Side-chain replacements in a minibinder against an HTH cro/C1-type domain-containing protein

The target, an HTH cro/C1-type domain-containing protein: MDGQSTLGAFLQARRSRLHPDDIGLKTYGERRRVPGLRREELALLAGVSASYYSRLEQGQSHNASPEVLDALARALGLDESERRHLHDLAASAARRHKGLRRPPDEHLSDATRHLLDALADVPAVVLGRRTDVLAWNALGHALFAAHLPADGPDHAANRPNMAALVFLDPDTRALYADWETKARSVVANLREVVGRHPDDARLASLIGELTMKSAEFSGLWADHQVRACDATPHAMHHPLIGAVTVTQQALRTADDQTVVVAHTVPGSASRAALALLADRSTPADAPPRPAFPQVSGLLGEPGRAGPKS

The starting binder, 67 residues long: PSKEKLQEQLDVNVEMFEEFIFLYWAKVEEAKEEGDEEEAKEWREEAETMKEYKEQFKKNYEEKIAQ

The site is mostly helical and runs from target Ala201 to Ala222, with Arg101 and Arg102 on a neighboring loop. The binder's first helix lays Met16, Phe17 and Phe20 against the middle of this surface, and its second adds Tyr53 and Phe57. All structures and outcomes here are computed predictions, not measurements. Each candidate is built from, and compared with, the best design so far, called the incumbent.

Problem: What happens with histidine in place of Glu46 and leucine in place of Tyr53?

Solution: Computed binding goes down sharply. In the second helix, Leu53 still meets target Gly208 and Met212, and position 46 remains marginal. The binder shifts, however, and its Tyr24 loses hydrogen bonding to target Ser205. Either replacement could be responsible.

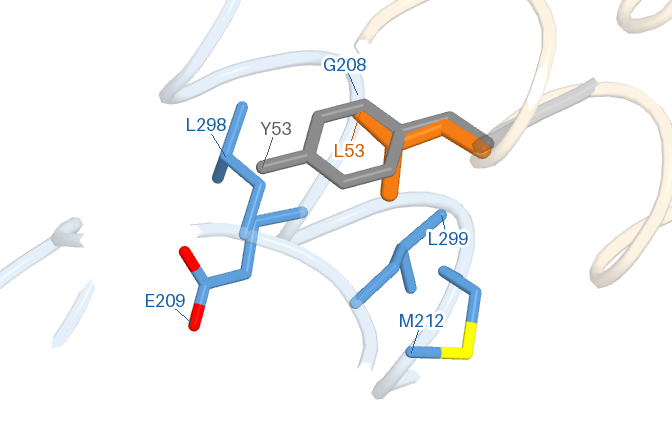
Leucine (orange) in place of Tyr53 (gray), with target residues including Gly208 and Met212 in blue. The close-ups each come from a single predicted structure, whose polar contacts are dashed; the text counts only contacts that most of the models share.

Problem: How does a candidate fare with leucine in place of Gln9, arginine in place of Glu19 and serine in place of Ala26?

Solution: It comes out behind in the prediction. Along the first helix, Leu9 only grazes target Ala222, where glutamine packed, Arg19 reaches target Asn63, and position 26 stays clear. Binder Asn13 loses its hydrogen bond to target Ser218, and binder Glu34 its salt bridge to target Arg101, which may explain the setback.

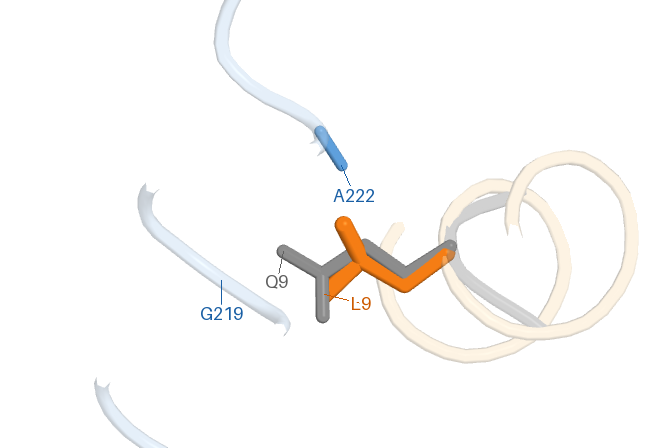
Leucine in place of Gln9, beside target Gly219 and Ala222.

Problem: What does methionine in place of Val12 do?

Solution: Predicted affinity decreases. The longer side chain keeps valine's contact with target Ala222 and adds His224, but the binder moves. A compact residue may fit this part of the first helix better.

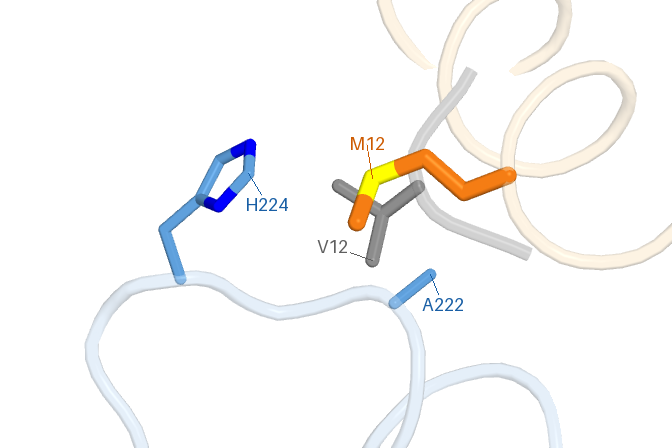
Methionine in place of Val12, with target Ala222 and His224.

Problem: What follows from aspartate in place of Gln9?

Solution: Computed binding goes down. Glutamine rests against target Ala222, whereas aspartate only brushes it and Gly219. The shorter, charged side chain probably gives up packing without finding a partner for its charge.

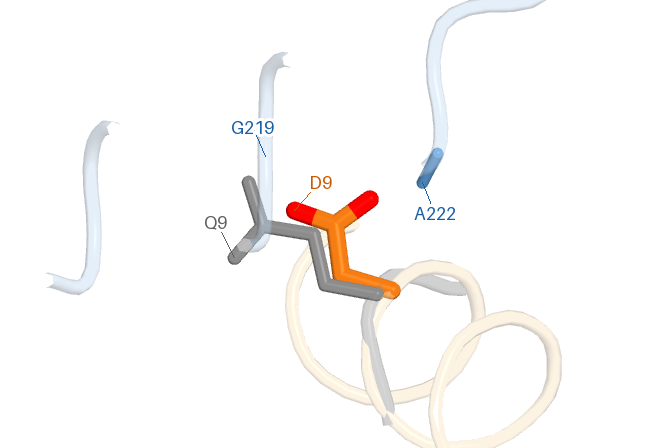
Aspartate in place of Gln9, near target Gly219 and Ala222.

Problem: What is the effect of valine in place of both Phe20 and Tyr53?

Solution: The candidate falls far behind in the prediction. It has no reliable placement on the target, so its contacts cannot be read. The original rings cover target Ala204, Ile207, Gly208 and Met212, and valine may be too short to do so. It also tends to favor helices less.

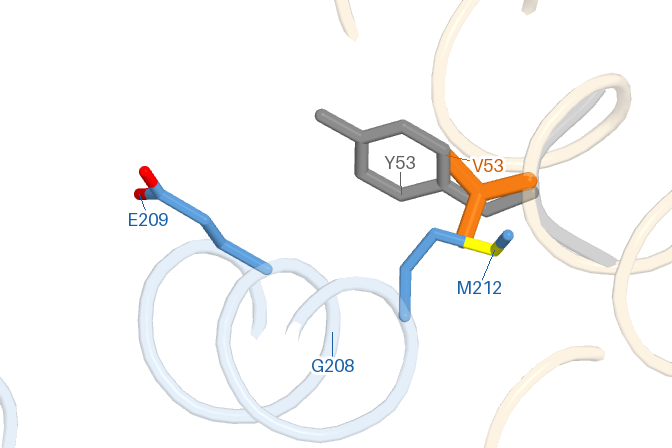
Valine in place of Tyr53, overlaid on the incumbent's pose by target Gly208, Glu209 and Met212.

Problem: What comes of tyrosine in place of Lys27 and phenylalanine in place of Tyr61?

Solution: Predicted affinity is about unchanged, and the incumbent stays. Tyr27 lies against target Arg101 and Ala201, and hydrogen-bonds to the backbone of Asp199 where lysine used that of Arg101. Phe61 loses a faint contact with target Ser218. These exchanges may roughly cancel.

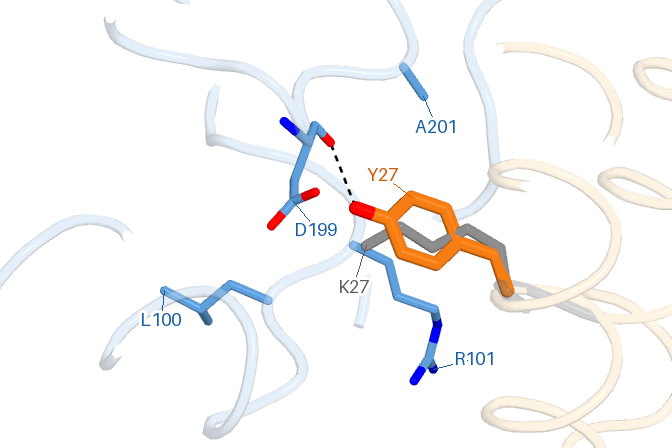
Tyrosine in place of Lys27, among target Leu100, Arg101, Asp199 and Ala201.

Problem: How does glutamine in place of Glu15 compare?

Solution: It comes out about level in the prediction and is not kept. Neither side chain makes lasting contact with the target, so the charge at this first-helix position seems to matter little.

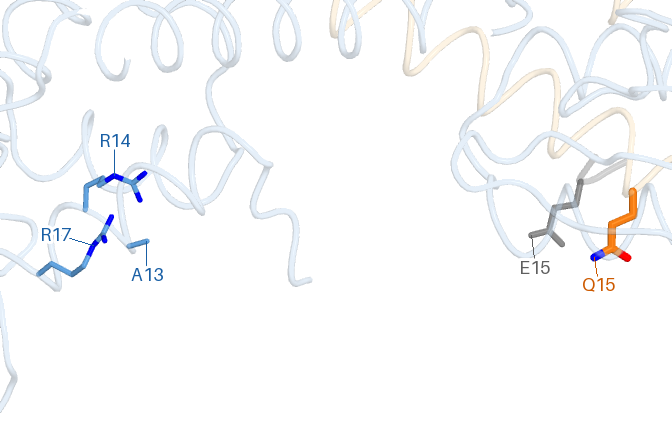
Glutamine in place of Glu15, shown with target Ala13, Arg14 and Arg17.

Problem: What happens with alanine in place of Glu8, leucine in place of Ala26 and arginine in place of Glu30?

Solution: Predicted affinity decreases. Glu8 and Glu30 lightly touch target His224 and Arg101, respectively, while none of the new residues holds a contact. Reversing a charge near Arg101 could be unfavorable, but such slight contacts do not settle the cause.

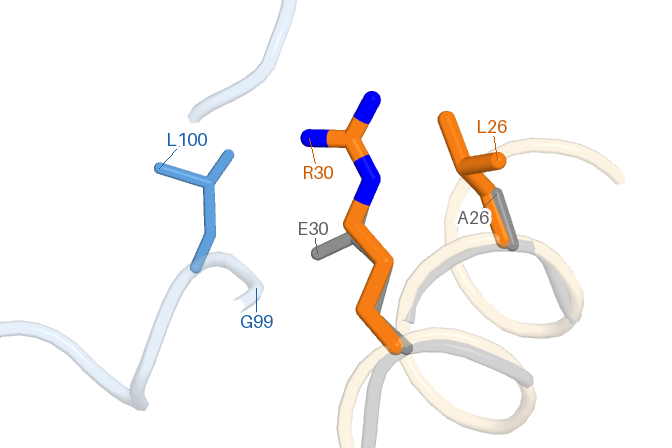
Arginine in place of Glu30 and leucine in place of Ala26, with target Gly99 and Leu100.

Problem: Where does a candidate stand with isoleucine in place of Phe20, alanine in place of Glu30 and proline in place of Tyr53?

Solution: Computed binding drops steeply, and no dependable pose emerges. The rings facing target Ala204, Ile207, Gly208 and Met212 are gone again, as is the light touch on Arg101. Proline may also disrupt the second helix, though the effects cannot be separated.

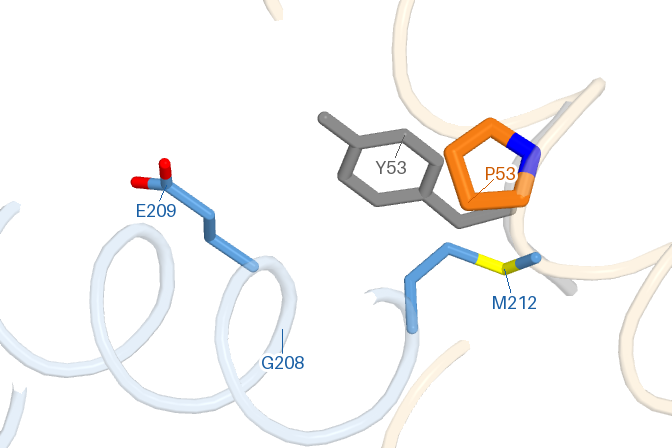
Proline in place of Tyr53, overlaid on the incumbent's pose by target Gly208, Glu209 and Met212.

Problem: What about phenylalanine in place of Gln9 and leucine in place of Glu34?

Solution: Predicted affinity decreases greatly, leaving the binder's position uncertain. Leucine cannot form Glu34's salt bridge with target Arg101, and a rigid ring may not fit where Gln9 meets target Ala222. Either end of the first helix could account for the loss.

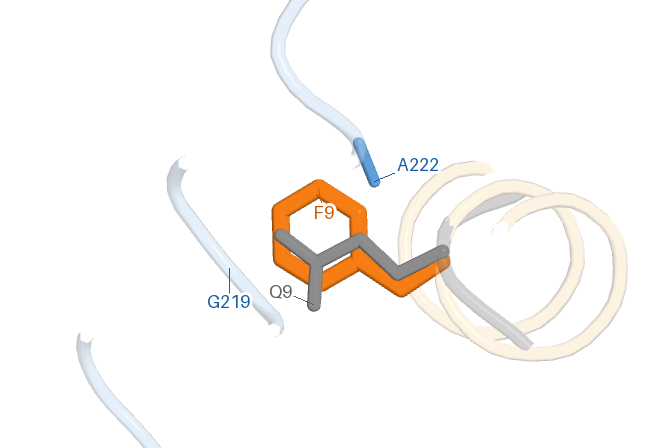
Phenylalanine in place of Gln9, overlaid on the incumbent's pose near target Gly219 and Ala222.

Problem: What changes with histidine in place of Met16?

Solution: Computed binding goes down. Methionine spans target Ile207, Thr211 and Trp221, while histidine retains only Trp221, adding a hydrogen bond to it. That bond apparently does not repay the lost nonpolar packing.

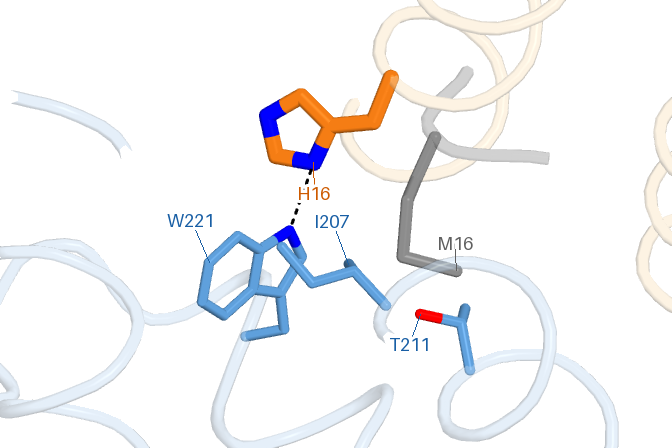
Histidine in place of Met16, with target Ile207, Thr211 and Trp221.

Problem: What results from phenylalanine in place of Tyr24 and alanine in place of Glu55?

Solution: This candidate comes out ahead in the prediction and becomes the incumbent. Phe24 gives up tyrosine's hydrogen bonding to target Ser205 but packs across Ala201, Ala204 and Ser205, and binder Lys27 gains a hydrogen bond to the backbone of target Asp199. Position 55 lies off the interface, so ring packing is the likelier cause, although neither replacement is tested alone.

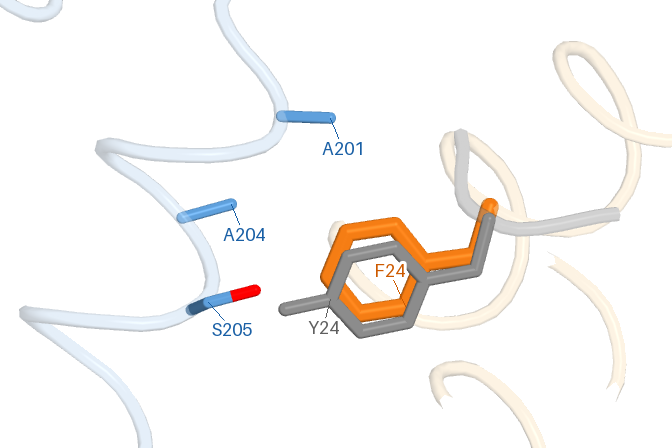
Phenylalanine in place of Tyr24, with target Ala201, Ala204 and Ser205.

Problem: How do glutamine in place of Asn13 and serine in place of Gln56 fare?

Solution: Predicted affinity decreases. Gln13 preserves the hydrogen bond to the backbone of target Ser218 but loses asparagine's packing against Thr211 and Ser218, and binder Phe17 leaves target Gly208. Ser56 still meets target Met212, so the extra length at position 13 may be the trouble.

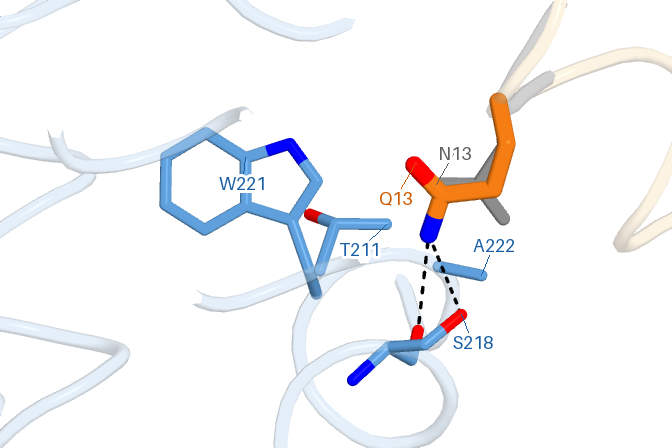
Glutamine in place of Asn13, with target Thr211, Ser218, Trp221 and Ala222.

Problem: What does glutamate in place of Lys27 do?

Solution: Computed binding goes up, and the replacement is carried forward. Lysine hydrogen-bonds to the backbone of target Arg101 and Asp199, whereas glutamate bonds to that of Leu100 and lies against Gly99 and Leu100. As the pose shifts, binder Leu23 and Phe24 also reach target Leu100. The gain plausibly comes from this new hold on the loop, since Glu27 forms no salt bridge.

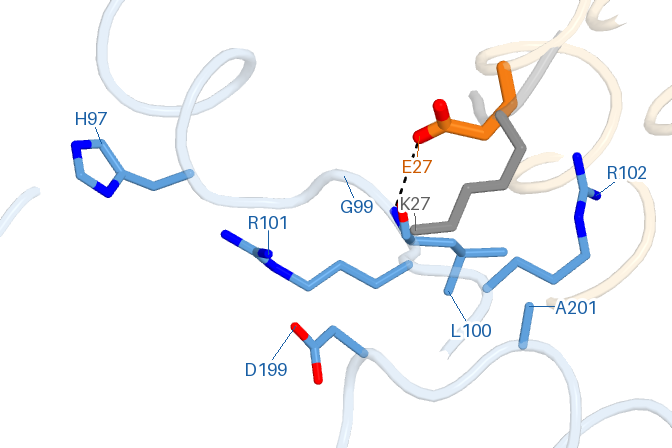
Glutamate in place of Lys27, with target residues including Gly99, Leu100 and Arg101.

Problem: What is the effect of tyrosine in place of Phe17?

Solution: The candidate comes out behind in the prediction. The ring stays on target Gly208 and Thr211 and adds hydrogen bonds to the backbone of Gly208 and Met212. But binder Leu23 and Phe24 slip off target Leu100, and binder Glu27 loses its hydrogen bond there. The local gain seems to be paid for at the loop.

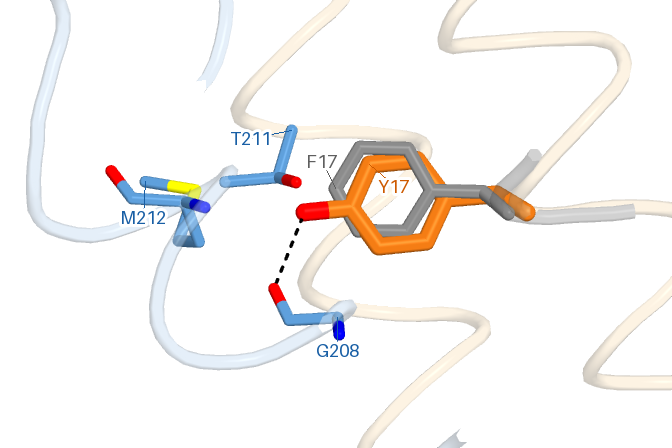
Tyrosine in place of Phe17, with target Gly208, Thr211 and Met212.

Problem: What happens with tyrosine in place of both Phe17 and Phe20, and tryptophan in place of Tyr53?

Solution: Predicted affinity increases, and all three are kept. Tyr17 makes the same backbone hydrogen bonds, now without the losses at target Leu100. Tyr20 keeps target Ala204 but leaves Ile207. Trp53 adds target Ser205 to tyrosine's contacts with Gly208, Glu209 and Met212, while binder Met50 leaves target Gly208. Since Tyr17 alone is unfavorable, one or both companions presumably make the difference.

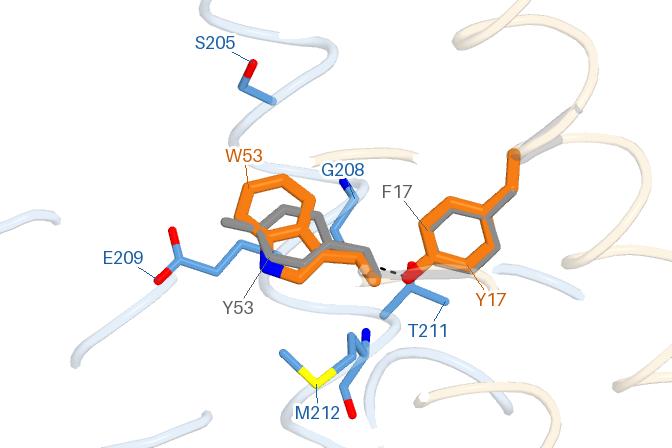
Tryptophan in place of Tyr53 and tyrosine in place of Phe17, with target Ser205, Gly208, Glu209, Thr211 and Met212.

This last candidate is the best overall, far ahead of the start in the prediction. It carries Tyr17, Tyr20, Phe24, Glu27, Trp53 and Ala55: PSKEKLQEQLDVNVEMYEEYIFLFWAEVEEAKEEGDEEEAKEWREEAETMKEWKAQFKKNYEEKIAQ

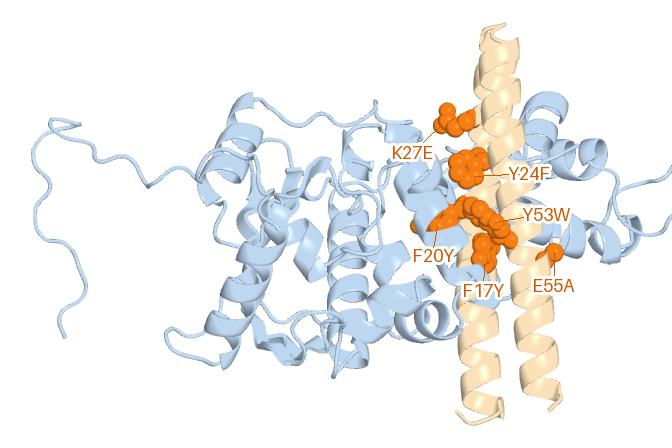
The final complex, with the target pale blue, the binder pale orange and side chains that differ from the start as orange spheres.

The predictions favor aromatic side chains at binder positions 17, 20 and 53, covering the target helix from Ala204 to Met212, where small residues such as Gly208 probably leave room for rings. Tyrosine at 17 is favored only in company with Tyr20 and Trp53. Toward target Ser218 and Ala222, the binder's original Gln9, compact Val12, short polar Asn13 and flexible nonpolar Met16 are preferred in every comparison made.

At the target loop, the favored arrangement has binder Glu27 bonded to the backbone of target Leu100, with nonpolar binder Leu23 and Phe24 packed against that leucine. Acidic residues complete the final model: binder Glu19 pairs with target Arg96, and binder Glu39, Glu42 and Glu46 with target Arg102.

The predictions disfavor candidates with aliphatic residues or proline at positions 20 and 53, although these never appear as single replacements. They also disfavor adding a hydrogen bond at the expense of packing, whether at the same residue or across the interface.